Student: The target is mannose-6-phosphate isomerase, of the cupin superfamily.

Target sequence: MDTHPAKPAAPVNLTAALASFEEVYSPRIVARMNDYDVRIAHTEGEHVWHVHEDTDEFFLVLDGRFDIALRDGEGKESTVVLHKGDVFVVPRGTEHKPSSPGGSILMFEPSGTASTGDRYEGELPDHVDSTTGHELA

Starting minibinder: SLSLPEYIDKALYYIVLFRRERLRAKDKNSPRYRFYEEAGKAFRESFKEYPQFRGSEGFSEEDFARRLRALVEEIERRAAQ

Structure prediction before any mutation:
């Protein structure tokens, strides 16, 4: 069986893609590789405590600062502070809550992953979008 | 004059800034609020047609850069008034 590769998608400039929308915590899909999405988002303010039970979540900080509060298996909290250029992986099953004074991130995770996880705590803030990712338009 | 990437950086800066200014605004009917709303939208609309959405035969990066430069300069002039 002959499966020629699909024609490559056009390159995506991440700065230009970030400039096409203003919503915070509302991920846009900029590329797909295998069964994963590459997503970007503006970050500002508090997200919600949430968890992905079966998938790890990769973060790259594109600009600004991005803090991730984490809970261990006994509920003990700690915070990882990330700056532009830092990468970090939240392991599956780890409850976490992002926050930011401002910035932008790139995420890498399986297609169909919800931005608010398999479960989340409390009411969603107005500035948090519960989505499986938006097309870049 | 600035390069295309530098104008893209400026446009992103303004989109973020104008969103913050709209959220801080006490009077959402003021001319300044409308300026931030309209200017931010103009920038965002420009980037919905950027090459990642096209890969199309008709796209000219040079024409895009010229239009974006004009928009940035217009918005900066209006913001300075």
């Amino acid at each position: 069986m002959d499966t020629h590769p699909a024609k490559p998608a056009a390159p995506v400039n991440l700065t230009a893609a970030l400039a096409s929308f203003e919503e915070v915590y509302s991920p846009r899909i900029v590329a797909r590789m295998n069964d994963y999405d590459v997503r970007i988002a503006h970050t500002e303010g508090e997200h919600v405590w949430h968890v992905h039970e079966d998938t790890d979540e990769f973060f790259l900080v594109l600009d600004g600062r991005f803090d991730i509060a984490l809970r261990d298996g006994e509920g003990k909290e700690s915070t990882v502070v990330l700056h532009k250029g830092d990468v970090f992986v939240v392991p599956r099953g780890t409850e976490h809550k992002p926050s930011s004074p401002g910035g932008s991130i790139l995420m890498f995770e399986p297609s169909g992953t919800a931005s608010t996880g398999d479960r989340y705590e409390g009411e969603l803030p107005d500035h948090v979008d519960s989505t499986t990712g938006h097309e870049l338009a | 004059s600035l390069s295309l990437p530098e104008y893209i950086d400026k446009a992103l800066y303004y989109i973020v800034l104008f969103r913050r200014e709209r959220l801080r605004a006490k009077d959402k009917n003021s001319p300044r609020y409308r300026f931030y709303e309209e200017a931010g939208k103009a920038f965002r609309e420009s980037f919905k047609e950027y090459p990642q959405f096209r890969g199309s035969e008709g796209f000219s990066e040079e024409d895009f850069a010229r239009r974006l430069r004009a928009l940035v300069e217009e918005i900066e002039r209006r913001a300075a008034q």

Tutor: All structures and effects on binding described here come from computer predictions, not measurements.

Student: The first variant changes binder arginine 20 to glutamate. In helix 1, Arg20 lies against target Glu44 and forms a salt bridge with it. What happens?

Tutor: The edit is predicted to impair binding severely, so the starting design remains the current lead. No reliable bound arrangement emerges, probably because reversing the charge turns attraction to target Glu44 into repulsion.

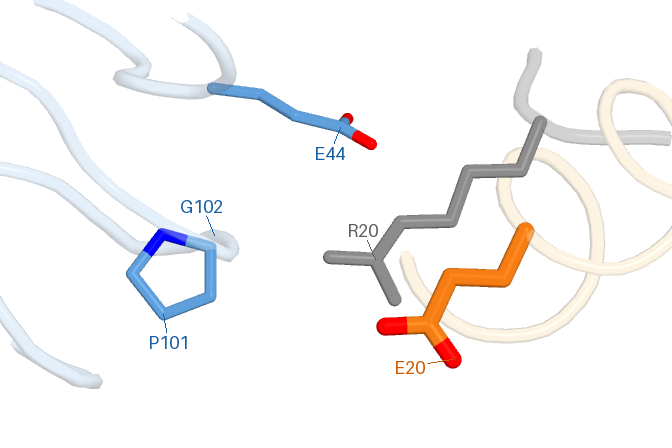
Binder arginine 20 (gray) to glutamate (orange), with target Glu44, Pro101 and Gly102 in blue. Dashes in these pictures mark polar contacts in a single prediction; only those that persist from model to model count as bonds in the text.

Student: What about phenylalanine 47 to methionine, in binder helix 2? The ring rests on target Ala16, Ala19 and Ser20.

Tutor: This variant ranks better and becomes the current lead. Met47 touches the same residues, so the contacts alone don't explain the gain. A flexible hydrophobic chain may fit the small side chains of this target helix more closely than a rigid ring.

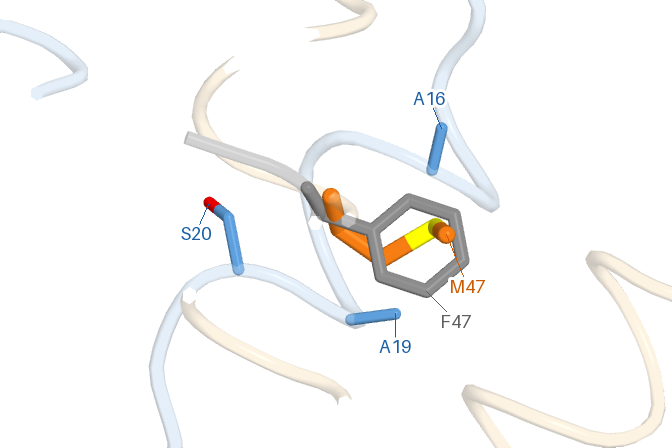
Binder phenylalanine 47 to methionine, with target Ala16, Ala19 and Ser20.

Student: In the same binder helix, Phe43 only grazes target Ala19. How does phenylalanine 43 to leucine fare?

Tutor: It underperforms badly in silico, and Phe43 stays. Leucine still grazes target Ala19, but binder Arg20 loses its packing against target Glu44. The ring may support the arrangement of the binder's helices, which would let it matter with little direct contact.

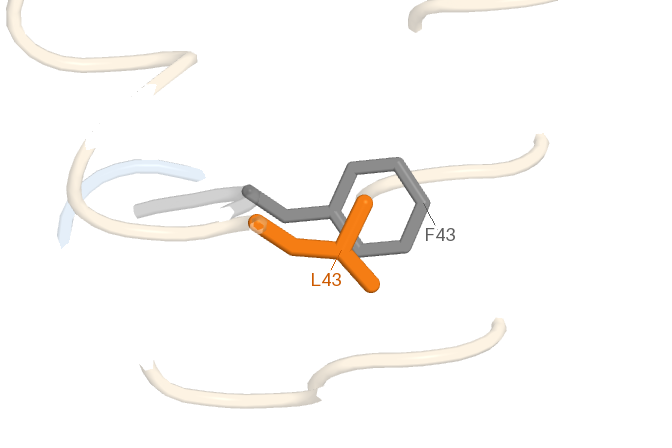
Binder phenylalanine 43 to leucine, with no target residue near enough to show.

Student: Binder Ile15, in helix 1, sits against target Ala19 and Glu22. What does isoleucine 15 to tryptophan do?

Tutor: The calculation strongly disfavors it, so the current lead stands. The binder can no longer be placed with confidence. Tryptophan's double ring is probably too bulky for the space between binder and target.

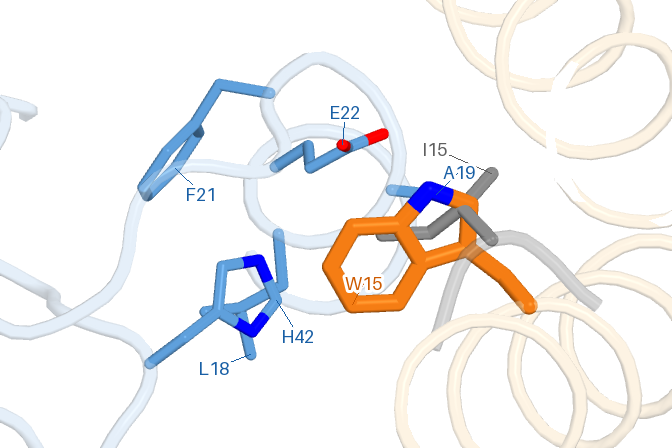
Binder isoleucine 15 to tryptophan, with target Leu18, Ala19, Phe21, Glu22 and His42.

Student: Next is binder arginine 20 to tryptophan. In the current lead, Arg20 has its packing and salt bridge with target Glu44, plus a hydrogen bond to the backbone of target Pro101.

Tutor: This one ranks far worse and is dropped. Its position on the target is uncertain. Since a neutral ring and an acid both fare poorly, repulsion is unlikely to be the whole story: losing arginine's positive charge and reach probably matters too.

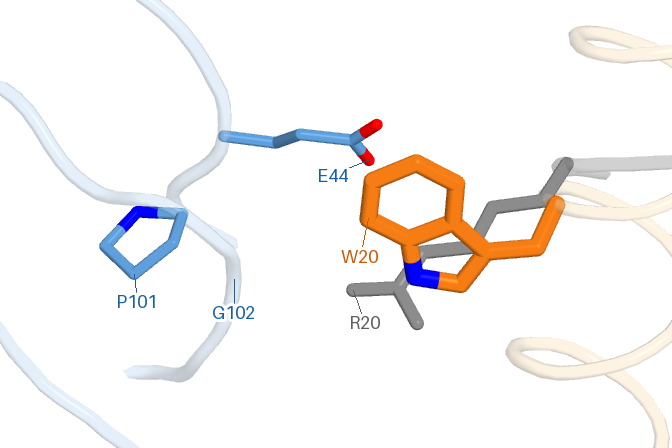
Binder arginine 20 to tryptophan, beside target Glu44, Pro101 and Gly102.

Student: Binder Arg22, also in helix 1, makes a salt bridge with target Glu22. How about arginine 22 to tyrosine?

Tutor: Binding is predicted to be greatly impaired, and arginine is kept. The prediction gives no trustworthy complex. Tyrosine can donate a hydrogen bond but has no positive charge, so the missing salt bridge is a likely contributor.

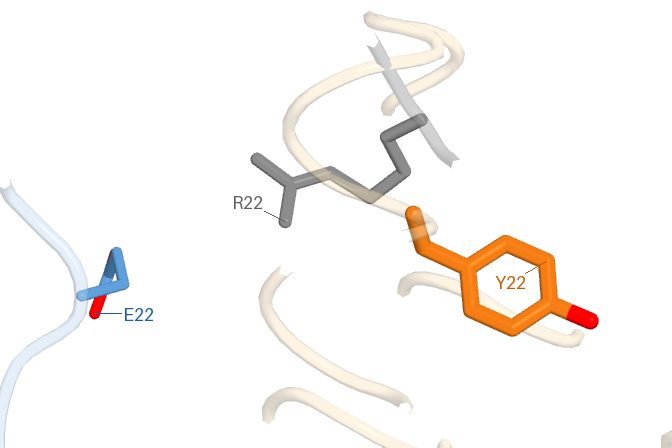
Binder arginine 22 to tyrosine, with target Glu22.

Student: And arginine 19 to aspartate? From binder helix 1, Arg19 touches target Glu22 and Val24, hydrogen-bonds to the Glu22 backbone and forms a salt bridge with target Glu44.

Tutor: The variant ranks far below the current lead, which stays. No convincing binding mode is found. Aspartate is probably too short to reproduce those contacts, and it would bring negative charge toward the target's glutamates.

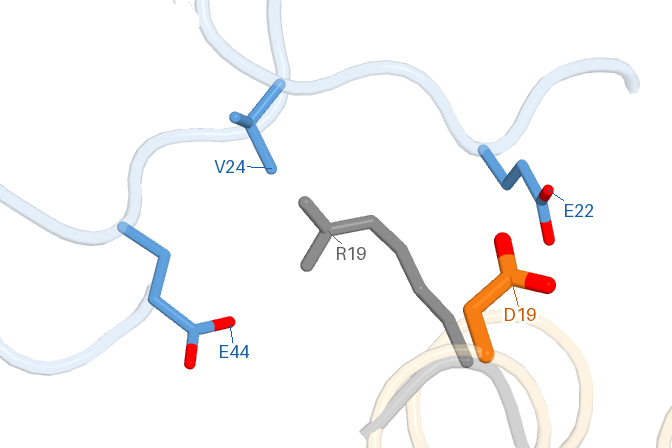
Binder arginine 19 to aspartate, overlaid on the earlier design's pose, with target Glu22, Val24 and Glu44.

Student: Binder Met47 covers target Ala16, Ala19 and Ser20. What comes of methionine 47 to histidine?

Tutor: It is heavily disfavored by the calculation, so methionine remains. The complex is too uncertain to read contacts from. Histidine's polar ring plausibly suits the alanine methyl groups less well than either methionine or phenylalanine.

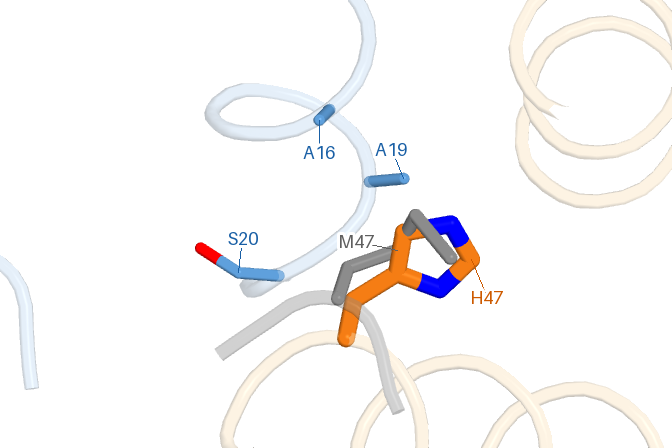
Binder methionine 47 to histidine, with target Ala16, Ala19 and Ser20.

Student: How does binder isoleucine 15 to valine compare? Ile15 contacts target Ala19 and Glu22.

Tutor: It outperforms the current lead in silico, and Val15 is carried forward with Met47. Valine keeps both contacts while being a carbon smaller. Taken with the tryptophan result, this suggests a tight space that suits a compact hydrophobic residue.

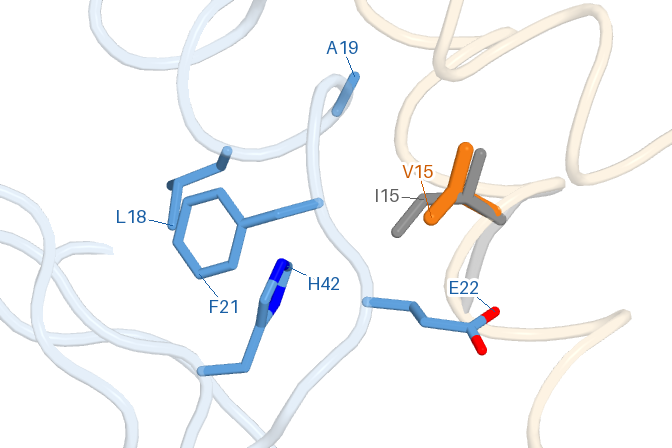
Binder isoleucine 15 to valine, among target Leu18, Ala19, Phe21, Glu22 and His42.

Student: Binder Pro51, in helix 2, leans on target Leu136. What about proline 51 to valine?

Tutor: That edit is predicted to improve binding and joins the current lead. Val51 keeps target Leu136 and also reaches target Ala16 and Ala17, although binder Tyr50 loses contact with target Asn13. The broader hydrophobic contact probably outweighs that loss. Replacing proline also restores a backbone NH, which may help the helix.

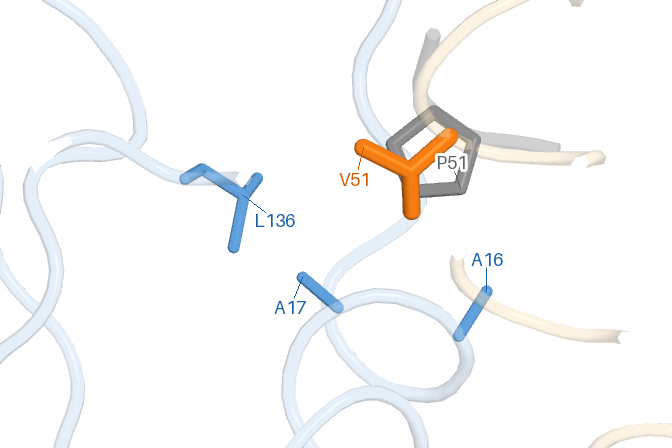
Binder proline 51 to valine, with target Ala16, Ala17 and Leu136.

Student: Binder Arg22 still pairs with target Glu22. How does arginine 22 to phenylalanine rank?

Tutor: Worse, so Arg22 stays. Phe22 makes no consistent contact with the target. As with tyrosine, the lost salt bridge is the likely cost, though that doesn't explain why tyrosine's penalty is larger.

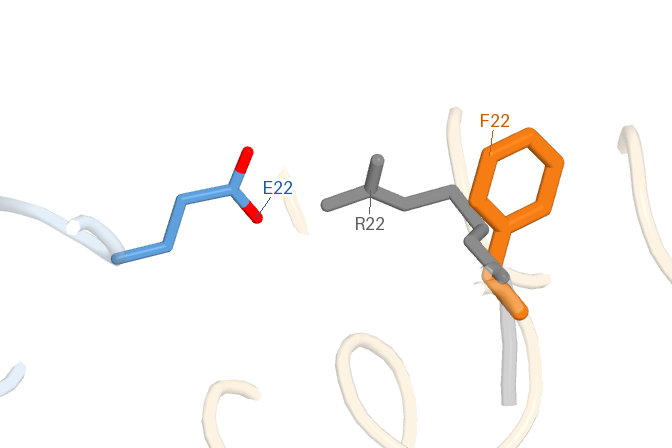
Binder arginine 22 to phenylalanine, beside target Glu22.

Student: In helix 1, binder Ile8 rests against target Thr15 and Ala16. What follows from isoleucine 8 to threonine?

Tutor: Predicted binding is essentially unchanged, and the current lead keeps Ile8. Threonine touches the same target residues. Both side chains branch close to the backbone, and that shared shape may be enough here.

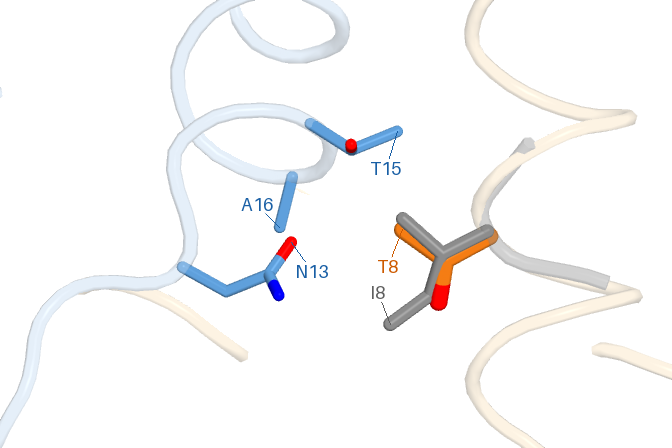
Binder isoleucine 8 to threonine, with target Asn13, Thr15 and Ala16.

Student: And arginine 54 to lysine? Arg54 lies in a binder loop, against target Pro11.

Tutor: The two rank about level, so arginine stays. Lys54 also meets target Pro11, which suggests that either long side chain can supply this contact.

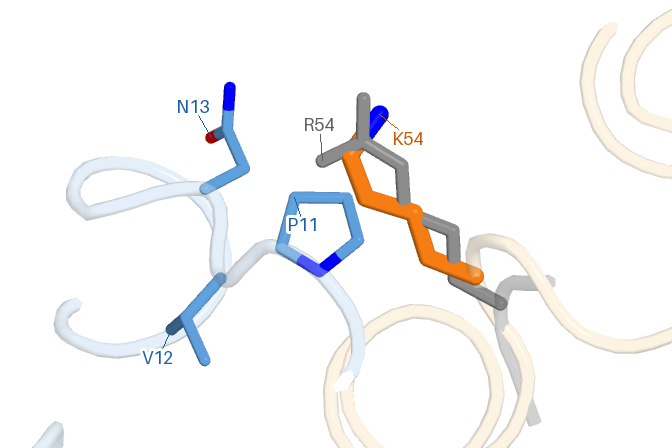
Binder arginine 54 to lysine, with target Pro11, Val12 and Asn13.

Student: Binder Arg44, in helix 2, lies along target Ser20, Phe21 and Glu22, with a salt bridge to that glutamate. What does arginine 44 to leucine do?

Tutor: The calculation has no clear preference, and Arg44 is retained. Leucine touches the same residues without the salt bridge. Elsewhere, packing is lost between binder Val15 and target Glu22, and between binder Arg19 and target Val24. Covering this surface may matter more than charge at binder position 44.

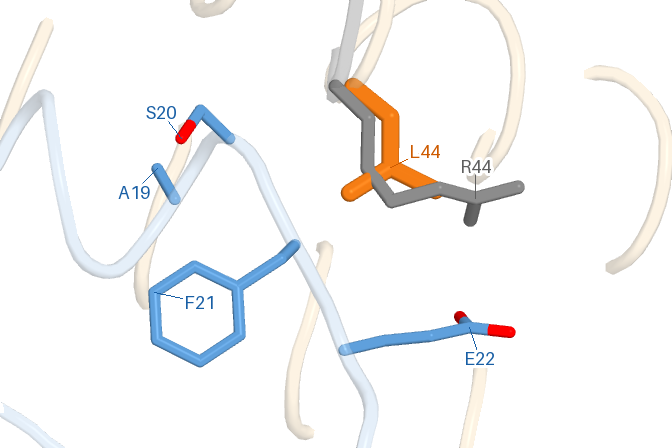
Binder arginine 44 to leucine, with target Ala19, Ser20, Phe21 and Glu22.

Student: Starting from that same packing and salt bridge, how about binder arginine 44 to tyrosine?

Tutor: It underperforms in silico and is set aside. Tyr44 touches target Ser20 and Glu22 but loses target Phe21 and the salt bridge. Because leucine manages without the bridge, poorer fit of the ring is the likelier cause.

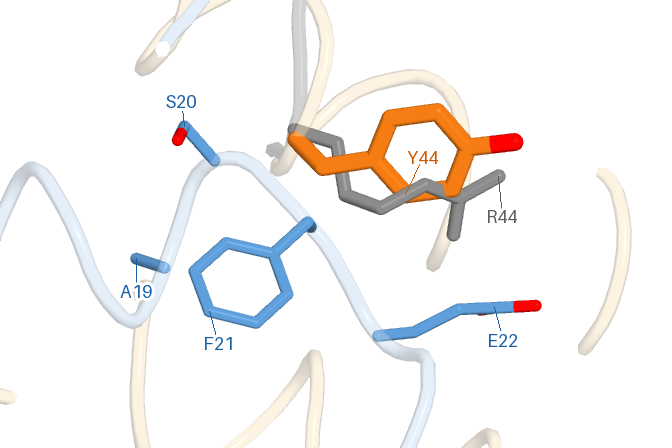
Binder arginine 44 to tyrosine, beside target Ala19, Ser20, Phe21 and Glu22.

Student: Binder Phe53, in helix 2, has no lasting contact with the target. What happens with phenylalanine 53 to asparagine?

Tutor: The ranking hardly moves, so Phe53 remains. Asparagine doesn't engage the target either, although binder Gln52 gains a contact with target Ala137. Position 53 seems to contribute little to the interface.

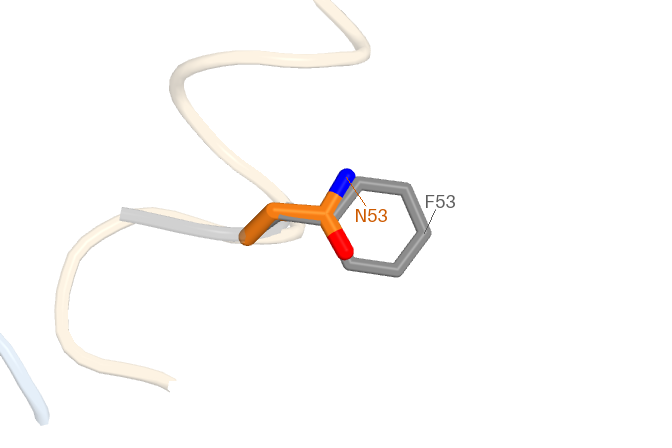
Binder phenylalanine 53 to asparagine, with no target residue close enough to appear.

Student: Binder Lys48, in helix 2, sits against target Ser20. How does lysine 48 to arginine fare?

Tutor: It performs about the same in silico, and the current lead keeps lysine. Arg48 only brushes target Ser20, so this contact is probably a minor one.

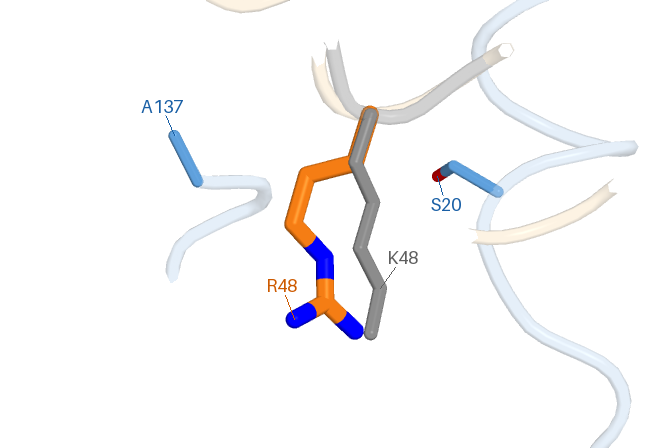
Binder lysine 48 to arginine, with target Ser20 and Ala137.

Student: What about binder methionine 47 to glutamate, where Met47 meets target Ala16, Ala19 and Ser20?

Tutor: The edit is predicted to impair binding sharply, and Met47 stays. No dependable complex results. Burying a negative charge against alanines would strip away its water without offering a partner, a likely reason that echoes the histidine result.

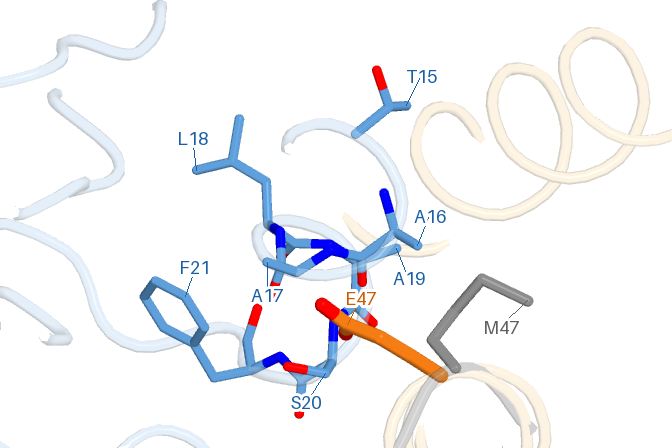
Binder methionine 47 to glutamate, overlaid on the earlier design's pose, with target Thr15 through Phe21.

Student: Which design ranks best overall?

Tutor: The one combining phenylalanine 47 to methionine, isoleucine 15 to valine and proline 51 to valine. It ranks far better than the start, and its interface is predicted with confidence.

Final sequence: SLSLPEYIDKALYYVVLFRRERLRAKDKNSPRYRFYEEAGKAFRESMKEYVQFRGSEGFSEEDFARRLRALVEEIERRAAQ

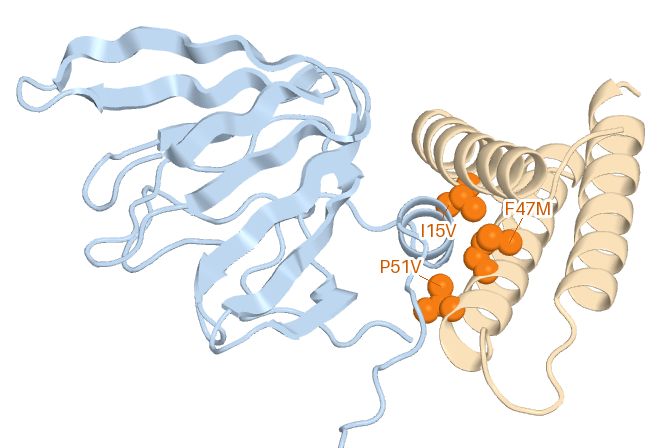
The whole final complex, with the target pale blue, the binder pale orange and side chains that differ from the start as orange spheres.

Student: So what does this target want from a binder?

Tutor: The predictions favor well-fitted hydrophobic side chains along the target helix from Thr15 to Ser20. On the binder, that means compact valine at 15, flexible methionine at 47 and valine at 51, which also reaches target Leu136. Binder Ile8, Leu12 and Tyr50 complete this surface, though no variant tests the last two.

They also favor positive charge facing the target's loop glutamates: binder Arg19 and Arg20 pair with target Glu44, and binder Arg22 with target Glu22. Binder position 44 appears to depend more on fit, accepting arginine or leucine but doing worse with tyrosine. Binder Phe43 is worth keeping despite its slight contact, while positions 8, 48, 53 and 54 tolerate the edits tried.

The predictions argue against giving the binder a bulky ring at 15, a polar or charged residue at 47, an acid at 19 or 20, or an aromatic ring in place of arginine at 20 or 22.